# A nanobody interface with a DUF1364 protein

## The starting interface

The starting design is a nanobody (VHH) modeled against a DUF1364 domain-containing protein from Pseudomonadota. All structures and binding effects described here are computed, and none has been tested experimentally. Residues are numbered sequentially along each chain, not by an antibody scheme.

Target: MTDLRKLARGQPCQLRLPGICNHDNETTVLAHVKAGWCGSSKPPDICGIWMCSNCHDVFDGRRYSEYSRTELDAEALRALTQQLVWYVRHGVVRW

Starting nanobody: QVQLQESGGGLVQAGGSLRLSCAASGNFDPFDTYGWYRQAPGKEREFVAAISALGLTSYADSVKGRFTISRDNAKNTVYLQMNSLKPEDTAVYYCASSYNEYWGQGTQVTVSS

Structure prediction before any mutation:
Amino acid sequence: MTDLRKLARGQPCQLRLPGICNHDNETTVLAHVKAGWCGSSKPPDICGIWMCSNCHDVFDGRRYSEYSRTELDAEALRALTQQLVWYVRHGVVRW
Amino acid sequence: QVQLQESGGGLVQAGGSLRLSCAASGNFDPFDTYGWYRQAPGKEREFVAAISALGLTSYADSVKGRFTISRDNAKNTVYLQMNSLKPEDTAVYYCASSYNEYWGQGTQVTVSS
């Protein structure tokens, strides 16, 4: 049984926003991507990206940046596809 | 593994321009963020510019408006166009991949007054 939130511990940030990313794997968490998600609950953990604390704060809107929501969502889409490929390659997800 | 090789440094008069290149060999990651850093003698290495996989950029305040970072994934190369150079820009310039923590050997840029 793979706990995706625990798996994110110590992993490199997948968002890697220029000027924001702290490159500190110790801060990495599984950050949920809400684009296209409806309702009051969080998206499933499979709809998450490994993000360092700085990238996570910017992505969730807790910290200001010069990046637009559109730019942030595009980088998240790129990061999400990389995350899914990693899960398949490492046997976390079957397809 | 990726190996990074900087080139394009040299001696230039103040107000001049140089274009640095960072060629990646091996498994270049087109999804990584790449950056340029510099270190002057007796000083700490400092951030200059970075570019994401999708082309988002960030610049240090000291170079904003004068330097432009770009990338060409088909050539596995990252560039730094340096215009309006000042003696304060004198340093060894390093290219780095942010995700894989690889660094090049550096290229010397010297700006004479």
């Amino acid at each position: 049984m793979t706990d995706l939130r625990k798996l994110a511990r110590g992993q490199p940030c997948q968002l890697r926003l220029p000027g924001i990313c702290n490159h500190d794997n110790e801060t990495t968490v599984l950050a949920h991507v809400k684009a296209g998600w409806c309702g009051s609950s969080k998206p499933p953990d499979i709809c998450g990206i490994w993000m360092c604390s700085n990238c996570h704060d910017v992505f969730d809107g807790r910290r200001y940046s010069e990046y637009s929501r559109t730019e942030l969502d595009a980088e998240a889409l790129r990061a999400l596809t990389q995350q899914l490929v990693w899960y398949v390659r490492h046997g976390v997800v079957r397809w | 593994q990726v190996q990074l090789q900087e080139s394009g440094g040299g001696l230039v008069q103040a107000g001049g321009s140089l274009r640095l290149s960072c060629a990646a060999s091996g498994n270049f990651d087109p999804f990584d963020t790449y950056g340029w850093y510099r270190q002057a003698p007796g000083k700490e290495r400092e951030f200059v510019a970075a570019i994401s996989a999708l082309g988002l950029t960030s610049y240090a305040d000291s170079v904003k408006g004068r330097f432009t970072i770009s990338r060409d994934n088909a050539k596995n190369t990252v560039y730094l166009q340096m215009n309006s150079l000042k003696p304060e820009d004198t340093a060894v310039y390093y290219c780095a991949s942010s995700y894989n923590e690889y660094w090049g050997q550096g290229t010397q840029v010297t700006v004479s007054s």

The nanobody's CDR1 and CDR3 meet a target loop around Arg16, and CDR1 also reaches the helical residues Arg78 and Gln82. CDR2 covers the target's Pro18 and extends to Tyr67 and the helix bearing Glu71, Ala74 and Glu75. Each step swaps nanobody residues in the current lead, the best design so far, and is judged against it.

## CDR1 and the Arg16 loop

The first step changes threonine 33 to aspartate, at a position that hydrogen-bonds to the backbone of the target's Arg16. The swap is predicted to destabilize the complex severely, and no reliable binding mode emerges. Aspartate may be a poor partner for that backbone, and its charge is costly to bury.

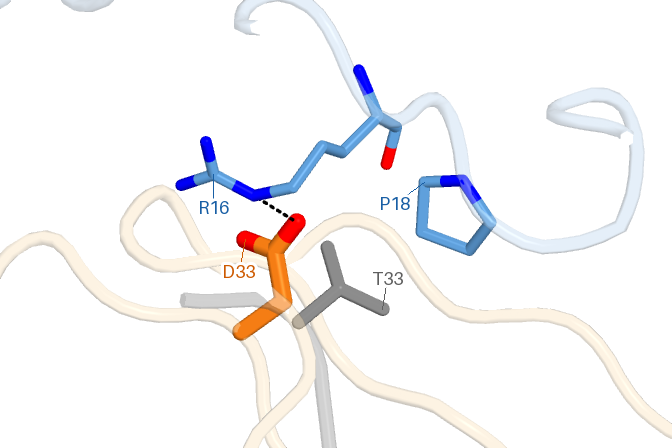
Threonine 33 to aspartate near the target's Arg16 and Pro18, with the old side chain gray, the new one orange and target residues blue. Throughout, dashed lines are the polar contacts of just the one model drawn; the text counts only contacts that most of the models share.

The same backbone contact is next probed with threonine 33 to serine. This too is predicted to be highly damaging, with no dependable pose. Since serine keeps the hydroxyl, threonine's methyl group probably matters, perhaps by orienting the hydrogen bond.

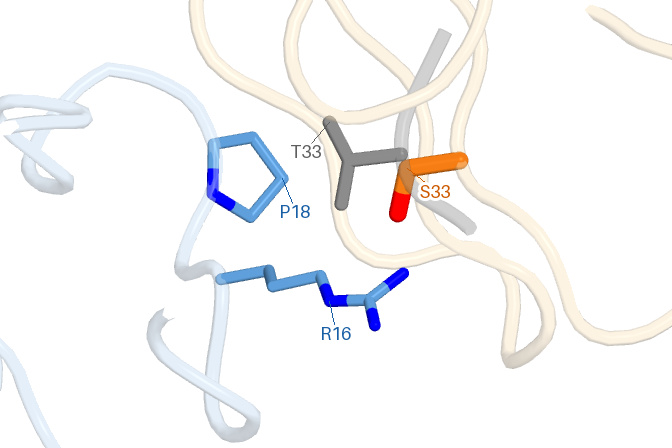
Threonine 33 to serine, with the target's Arg16 and Pro18.

Phenylalanine 31 to tyrosine comes paired with aspartate 32 to serine. Phe31 lies against the target's Arg78 and Gln82, while Asp32 forms a salt bridge with Arg16. The pair is predicted to be very damaging and leaves the placement uncertain. Losing the charge pair is a plausible cause, although this step cannot separate the swaps.

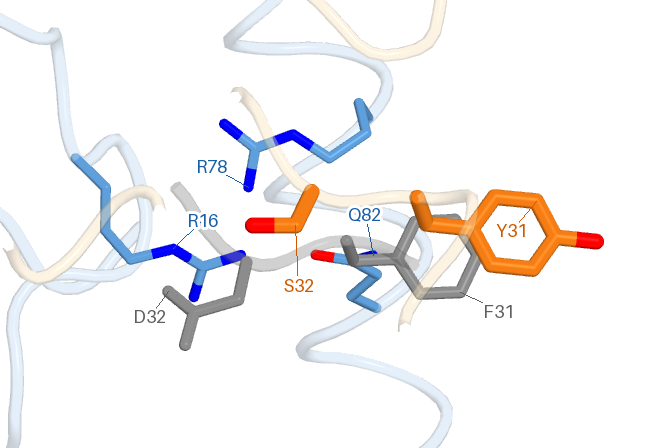
Phenylalanine 31 to tyrosine and aspartate 32 to serine, with the target's Arg16, Arg78 and Gln82.

## CDR2 between Pro18 and the helix

Alanine 53 to proline alters a residue with no persistent target contact. The swap is predicted to be tolerated, without a clear gain, and is not kept. Pro53 rests against the target's Arg78, the Leu54 backbone bonds to Glu75, and Tyr99 reaches Cys21. These added contacts do not explain the unchanged outcome.

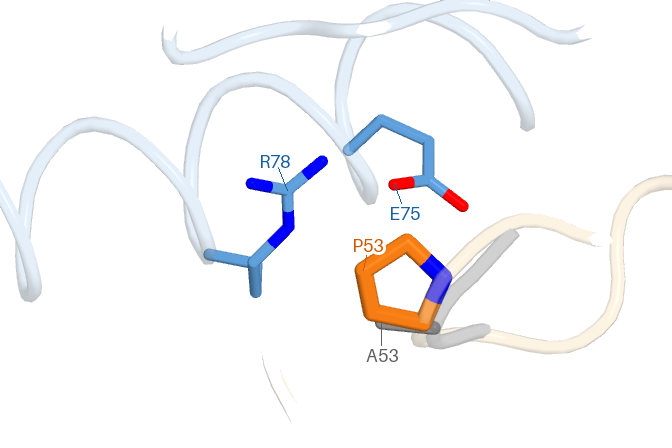
Alanine 53 to proline beside the target's Glu75 and Arg78.

Serine 58 to glycine removes a side chain that sits against the target's Pro18. This is predicted to stabilize the complex, and the variant becomes the current lead. Gly58 only grazes Pro18 and Tyr67, but the Thr57 backbone now bonds to the target's Tyr67, the Phe31 backbone bonds to Arg16, and framework Phe47 meets Gly19. Although Phe31 leaves Arg78, the missing side chain may let the surfaces settle closer.

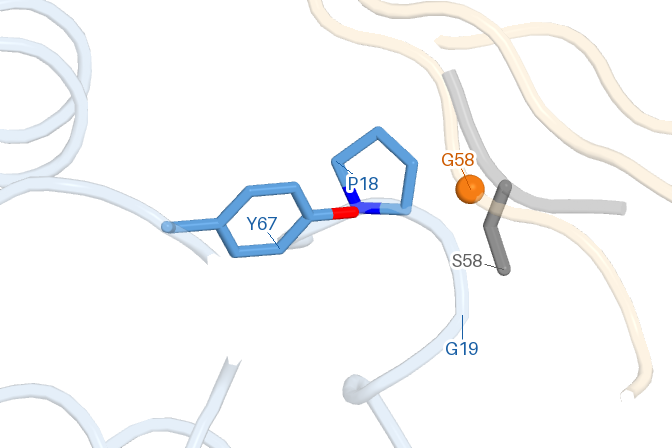
Serine 58 to glycine, with the target's Pro18, Gly19 and Tyr67.

## Polar contacts at Arg16 and Glu75

Serine 52 to glutamate is combined with tyrosine 99 to arginine. Ser52 touches the target's Pro18 and hydrogen-bonds to Glu75; Tyr99 lies against Pro12 and Arg16. Together the swaps are predicted to destabilize the complex greatly, and no trustworthy pose is found. Each brings a charge near a like charge on the target, so either could be responsible.

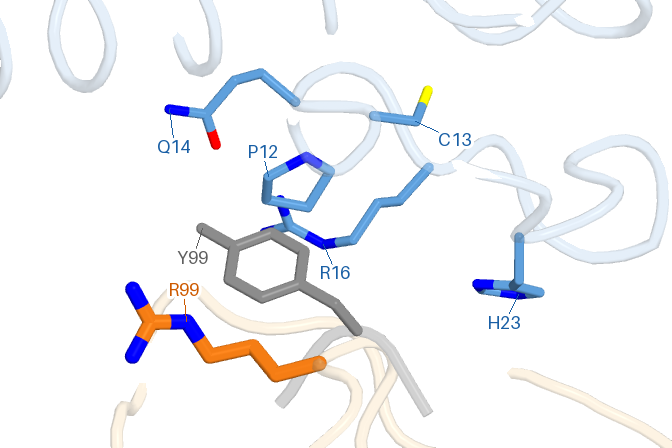
Tyrosine 99 to arginine, laid onto the earlier pose, with the target's Pro12, Cys13, Gln14, Arg16 and His23.

The next step joins aspartate 32 to tryptophan with asparagine 100 to serine. Asp32 pairs with the target's Arg16, whereas Asn100 has no lasting contact. The combination is predicted to be severely damaging, with the binding mode unresolved. Replacing the salt bridge with a bulky ring is the likelier cause, though it is not isolated.

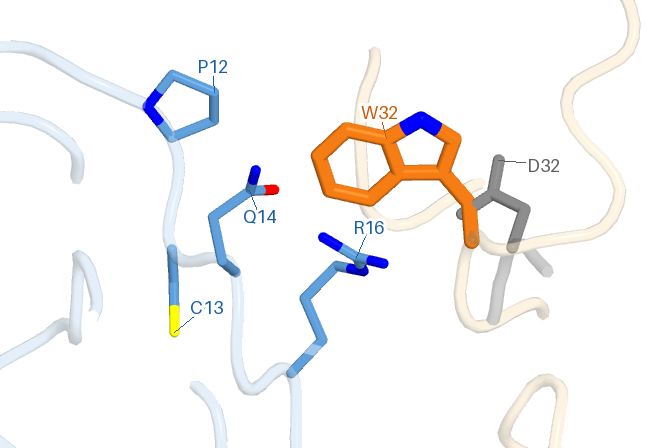
Aspartate 32 to tryptophan near the target's Pro12, Cys13, Gln14 and Arg16.

## The CDR2 packing surface

Leucine 56 to aspartate changes a side chain nestled among the target's Pro18, Tyr67, Glu71 and Glu75. The swap is predicted to destabilize the complex sharply, and the model cannot place the nanobody with confidence. Aspartate presumably sacrifices nonpolar packing while repelling the glutamates.

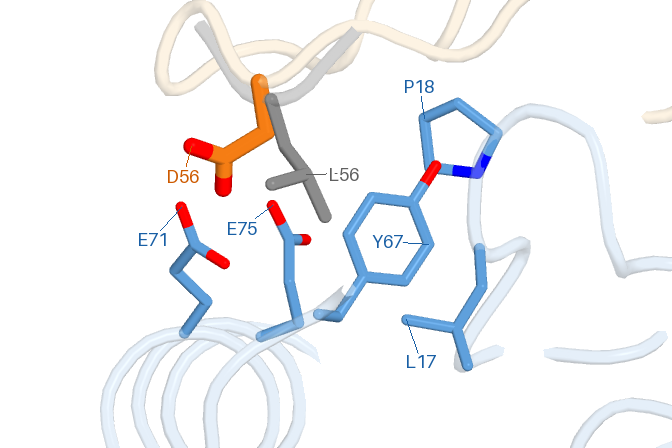
Leucine 56 to aspartate, laid onto the earlier pose, with the target's Leu17, Pro18, Tyr67, Glu71 and Glu75.

Leucine 54 to phenylalanine enlarges a residue that rests on the target's Ala74, Glu75 and Arg78. It is predicted to be highly damaging. The ring keeps those neighbors, but the Phe31 backbone bond to Arg16 disappears, as does a salt bridge from framework Lys64 to the target's Glu66. The extra bulk may shift the whole nanobody.

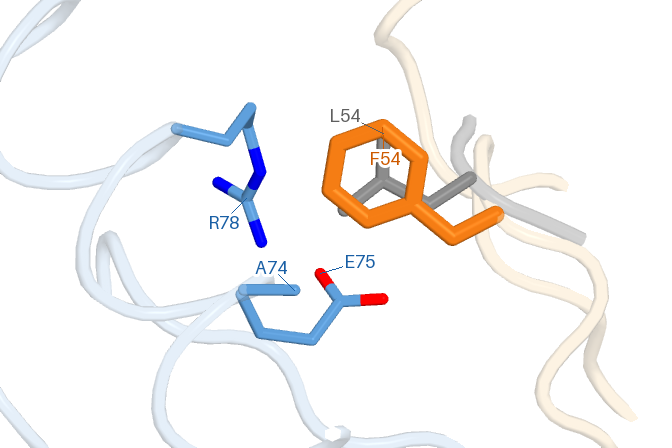
Leucine 54 to phenylalanine against the target's Ala74, Glu75 and Arg78.

Alanine 50 to serine adds a hydroxyl where a methyl group meets the target's Pro18. The change is predicted to destabilize the complex markedly, and no convincing pose remains. Proline's nonpolar ring probably offers the hydroxyl nothing in return for its lost water.

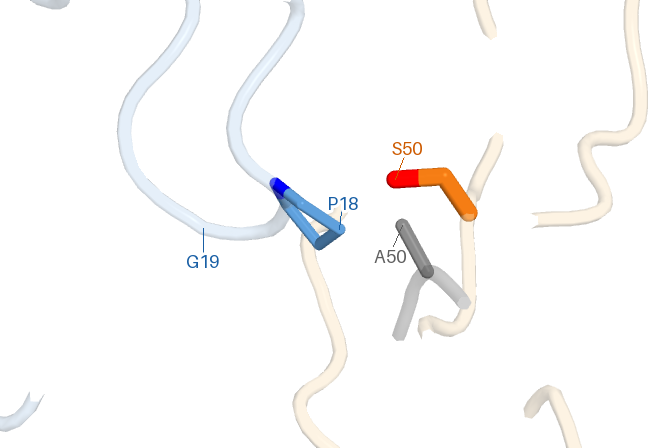
Alanine 50 to serine, with the target's Pro18 and Gly19.

## CDR3 and its surroundings

Asparagine 100 to tyrosine affects a position without a stable target contact. The swap is predicted to be neutral, and the current lead stands. Tyr100 also finds no steady partner, suggesting that it lies outside the interface in this pose.

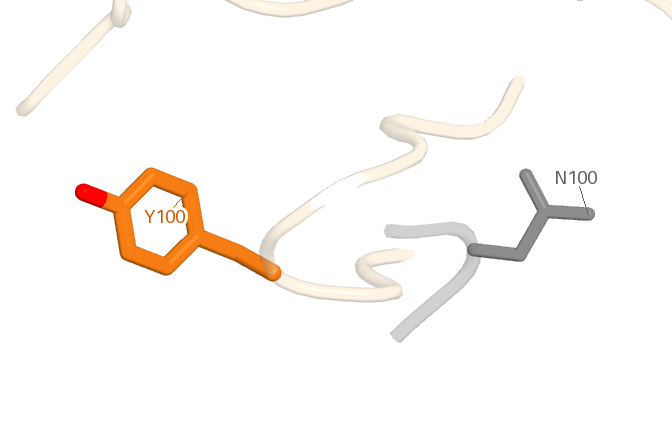
Asparagine 100 to tyrosine, with the old binder laid onto the new pose and no target residue near enough to draw.

Tyrosine 99 to glutamine replaces the ring lying on the target's Pro12 and Arg16. This is predicted to be tolerated, with no advantage, so Tyr99 stays. Gln99 retains that packing and hydrogen-bonds to Gln14 and Arg16, which may offset the loss of aromatic surface.

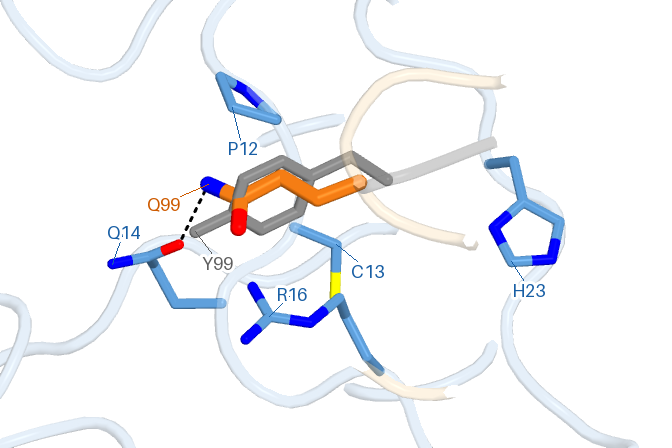
Tyrosine 99 to glutamine, with the target's Pro12, Cys13, Gln14, Arg16 and His23.

## Side chains facing Arg16, Glu75 and Gln82

Aspartate 32 to valine changes only the partner in the salt bridge to the target's Arg16. It is predicted to be very damaging. Val32 makes no sustained contact, and Phe31's return to Arg78 does not compensate. With the earlier paired swaps, this points to a need for negative charge here.

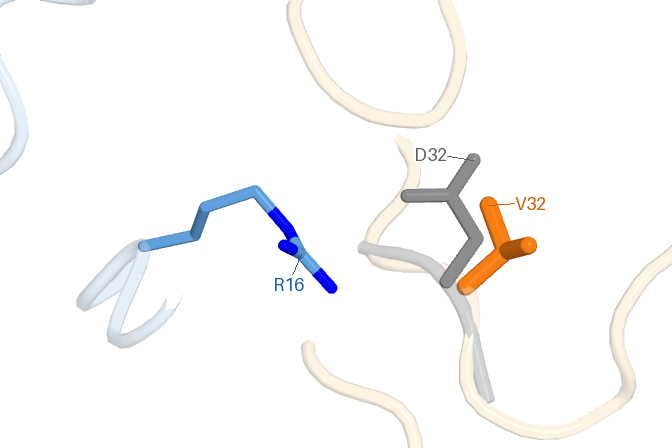
Aspartate 32 to valine beside the target's Arg16.

Serine 52 to arginine replaces the small residue that touches the target's Pro18 and bonds to Glu75. The swap is predicted to destabilize the complex profoundly, leaving no credible pose. Arginine would complement Glu75 in charge, so limited space is the likely obstacle, as it may have been for glutamate.

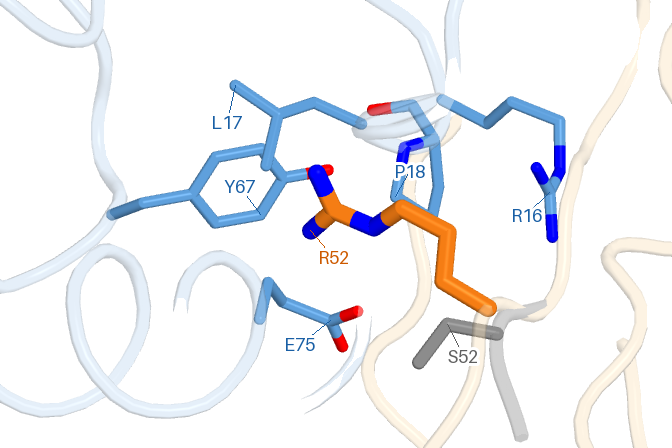
Serine 52 to arginine, laid onto the earlier pose, with the target's Arg16, Leu17, Pro18, Tyr67 and Glu75.

Phenylalanine 31 to tyrosine now appears alone. In the current lead, Phe31 leans on the target's Gln82 and bonds through its backbone to Arg16. The swap is predicted to make little difference and is not adopted. Tyr31 preserves both interactions, which suggests that Ser32 caused the damage in the earlier pair.

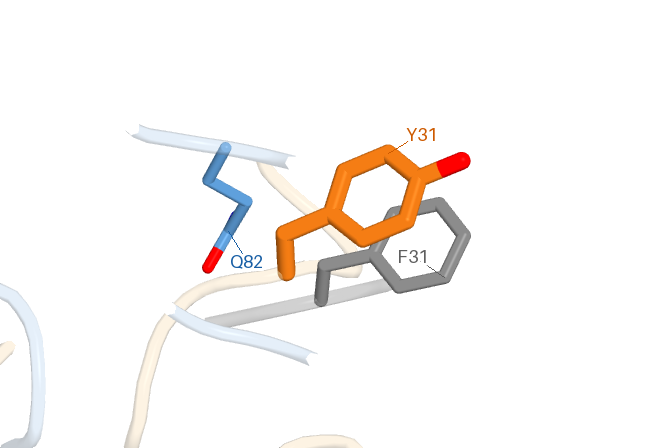
Phenylalanine 31 to tyrosine beside the target's Gln82.

## CDR2 and CDR3 across the interface

Alanine 53 to proline is next coupled with tyrosine 99 to asparagine. Ala53 lacks a steady partner, and Tyr99 contacts the target's Pro12 and Arg16. The pair is predicted to be advantageous, and both swaps enter the current lead. Pro53 meets Arg78, while Asn99 keeps the old contacts, packs against His23 and hydrogen-bonds to His23 and Asn25. The Phe31 backbone bond to Arg16 is lost. Proline alone was neutral in the starting design, so the short amide may contribute, but it is never tested separately.

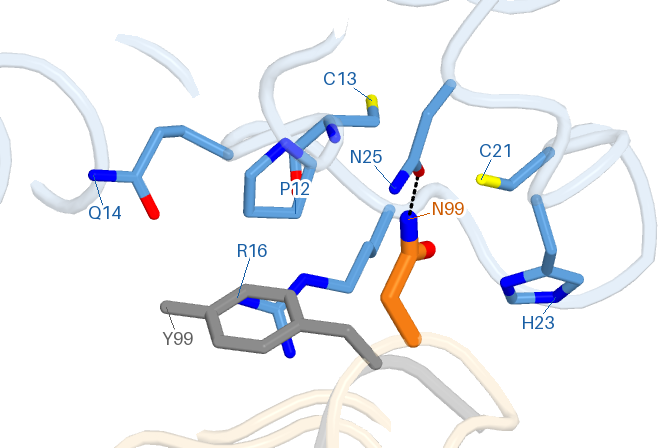
Tyrosine 99 to asparagine, with the target's Pro12, Cys13, Gln14, Arg16, Cys21, His23 and Asn25.

Glycine 58 to arginine introduces a long side chain where the nanobody just brushes the target's Pro18 and Tyr67. This is predicted to be severely damaging, and the pose becomes indeterminate. As with serine, a side chain here probably obstructs close approach.

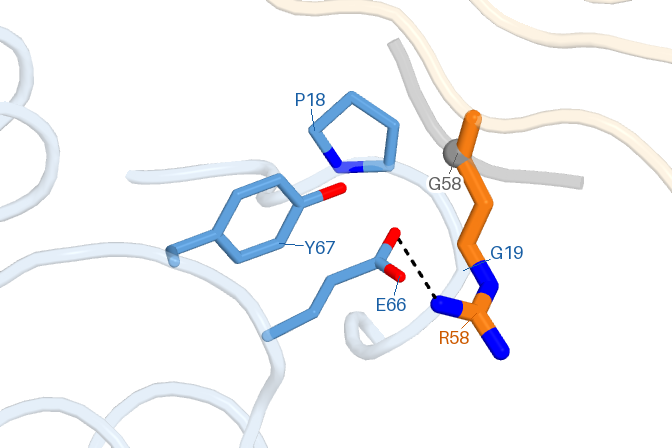
Glycine 58 to arginine, with the target's Pro18, Gly19, Glu66 and Tyr67.

Asparagine 99 to tyrosine accompanies asparagine 100 to leucine. Asn99 touches the target's Pro12, Arg16 and His23 and bonds to His23 and Asn25; Asn100 now also touches His23. The pair is predicted to destabilize the complex. Leu100 stays on His23, but Tyr99 bonds to Gln14 and Arg16 instead, and Thr33 loses its bond to the Arg16 backbone. These rearranged hydrogen bonds may explain the decline, though neither swap is isolated.

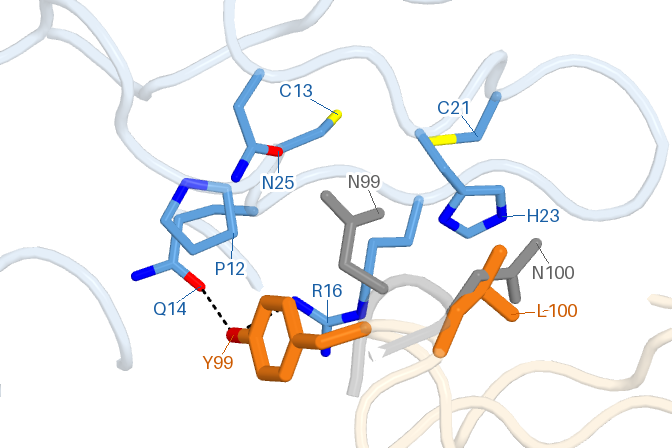
Asparagine 99 to tyrosine and asparagine 100 to leucine, with the target's Pro12, Cys13, Gln14, Arg16, Cys21, His23 and Asn25.

Leucine 56 to phenylalanine is made together with serine 98 to asparagine. Leu56 contacts the target's Pro18, Tyr67 and Glu71, while Ser98 only skims Arg16. These swaps are predicted to be damaging and are not kept. Asn98 remains marginal, Phe56 trades Pro18 for Glu75, and the Thr57 backbone bond to Tyr67 disappears. The ring may displace CDR2, although Asn98 could share the blame.

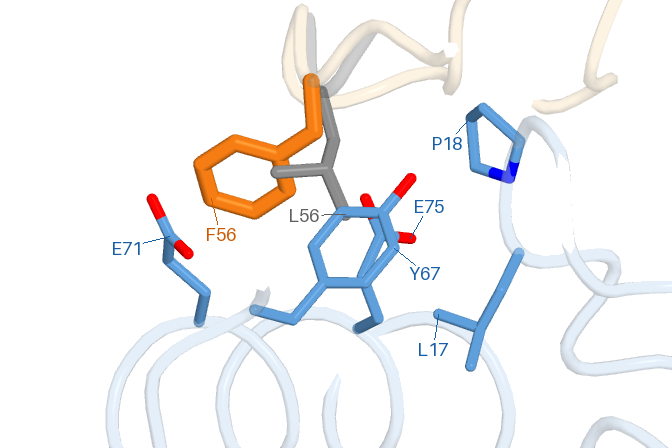
Leucine 56 to phenylalanine, with the target's Leu17, Pro18, Tyr67, Glu71 and Glu75.

## What the target favors

The best design carries alanine 53 to proline, serine 58 to glycine and tyrosine 99 to asparagine. It is predicted to form a much more stable complex than the starting design, with moderate confidence in the modeled interface.

Final nanobody: QVQLQESGGGLVQAGGSLRLSCAASGNFDPFDTYGWYRQAPGKEREFVAAISPLGLTGYADSVKGRFTISRDNAKNTVYLQMNSLKPEDTAVYYCASSNNEYWGQGTQVTVSS

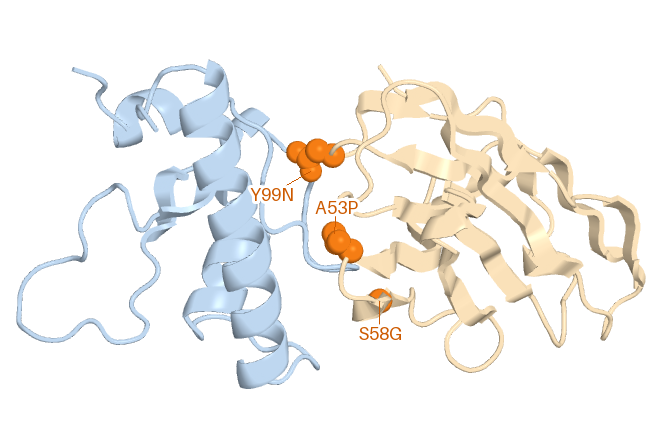
The final complex, with the target pale blue, the nanobody pale orange and side chains differing from the start as orange spheres.

At the target's Arg16, the predictions favor the nanobody's Asp32 for the salt bridge and Thr33 for the backbone hydrogen bond. Around the target's Pro18 they favor small residues: nonpolar Ala50, Ser52 with its hydroxyl toward Glu75, and Gly58, which appears to let the Thr57 backbone reach Tyr67. Leucines at 54 and 56 suit the target's helix and adjoining surface. Asn99, bonding to the target's His23 and Asn25, is favored in combination with Pro53 against Arg78, while position 31 accepts phenylalanine or tyrosine.

The predictions argue against removing the charge at 32, replacing Thr33 even with serine, adding a hydroxyl at 50, or placing long charged side chains at 52 or 58. They also disfavor aspartate at 56 and a phenylalanine ring at 54, and probably at 56 as well.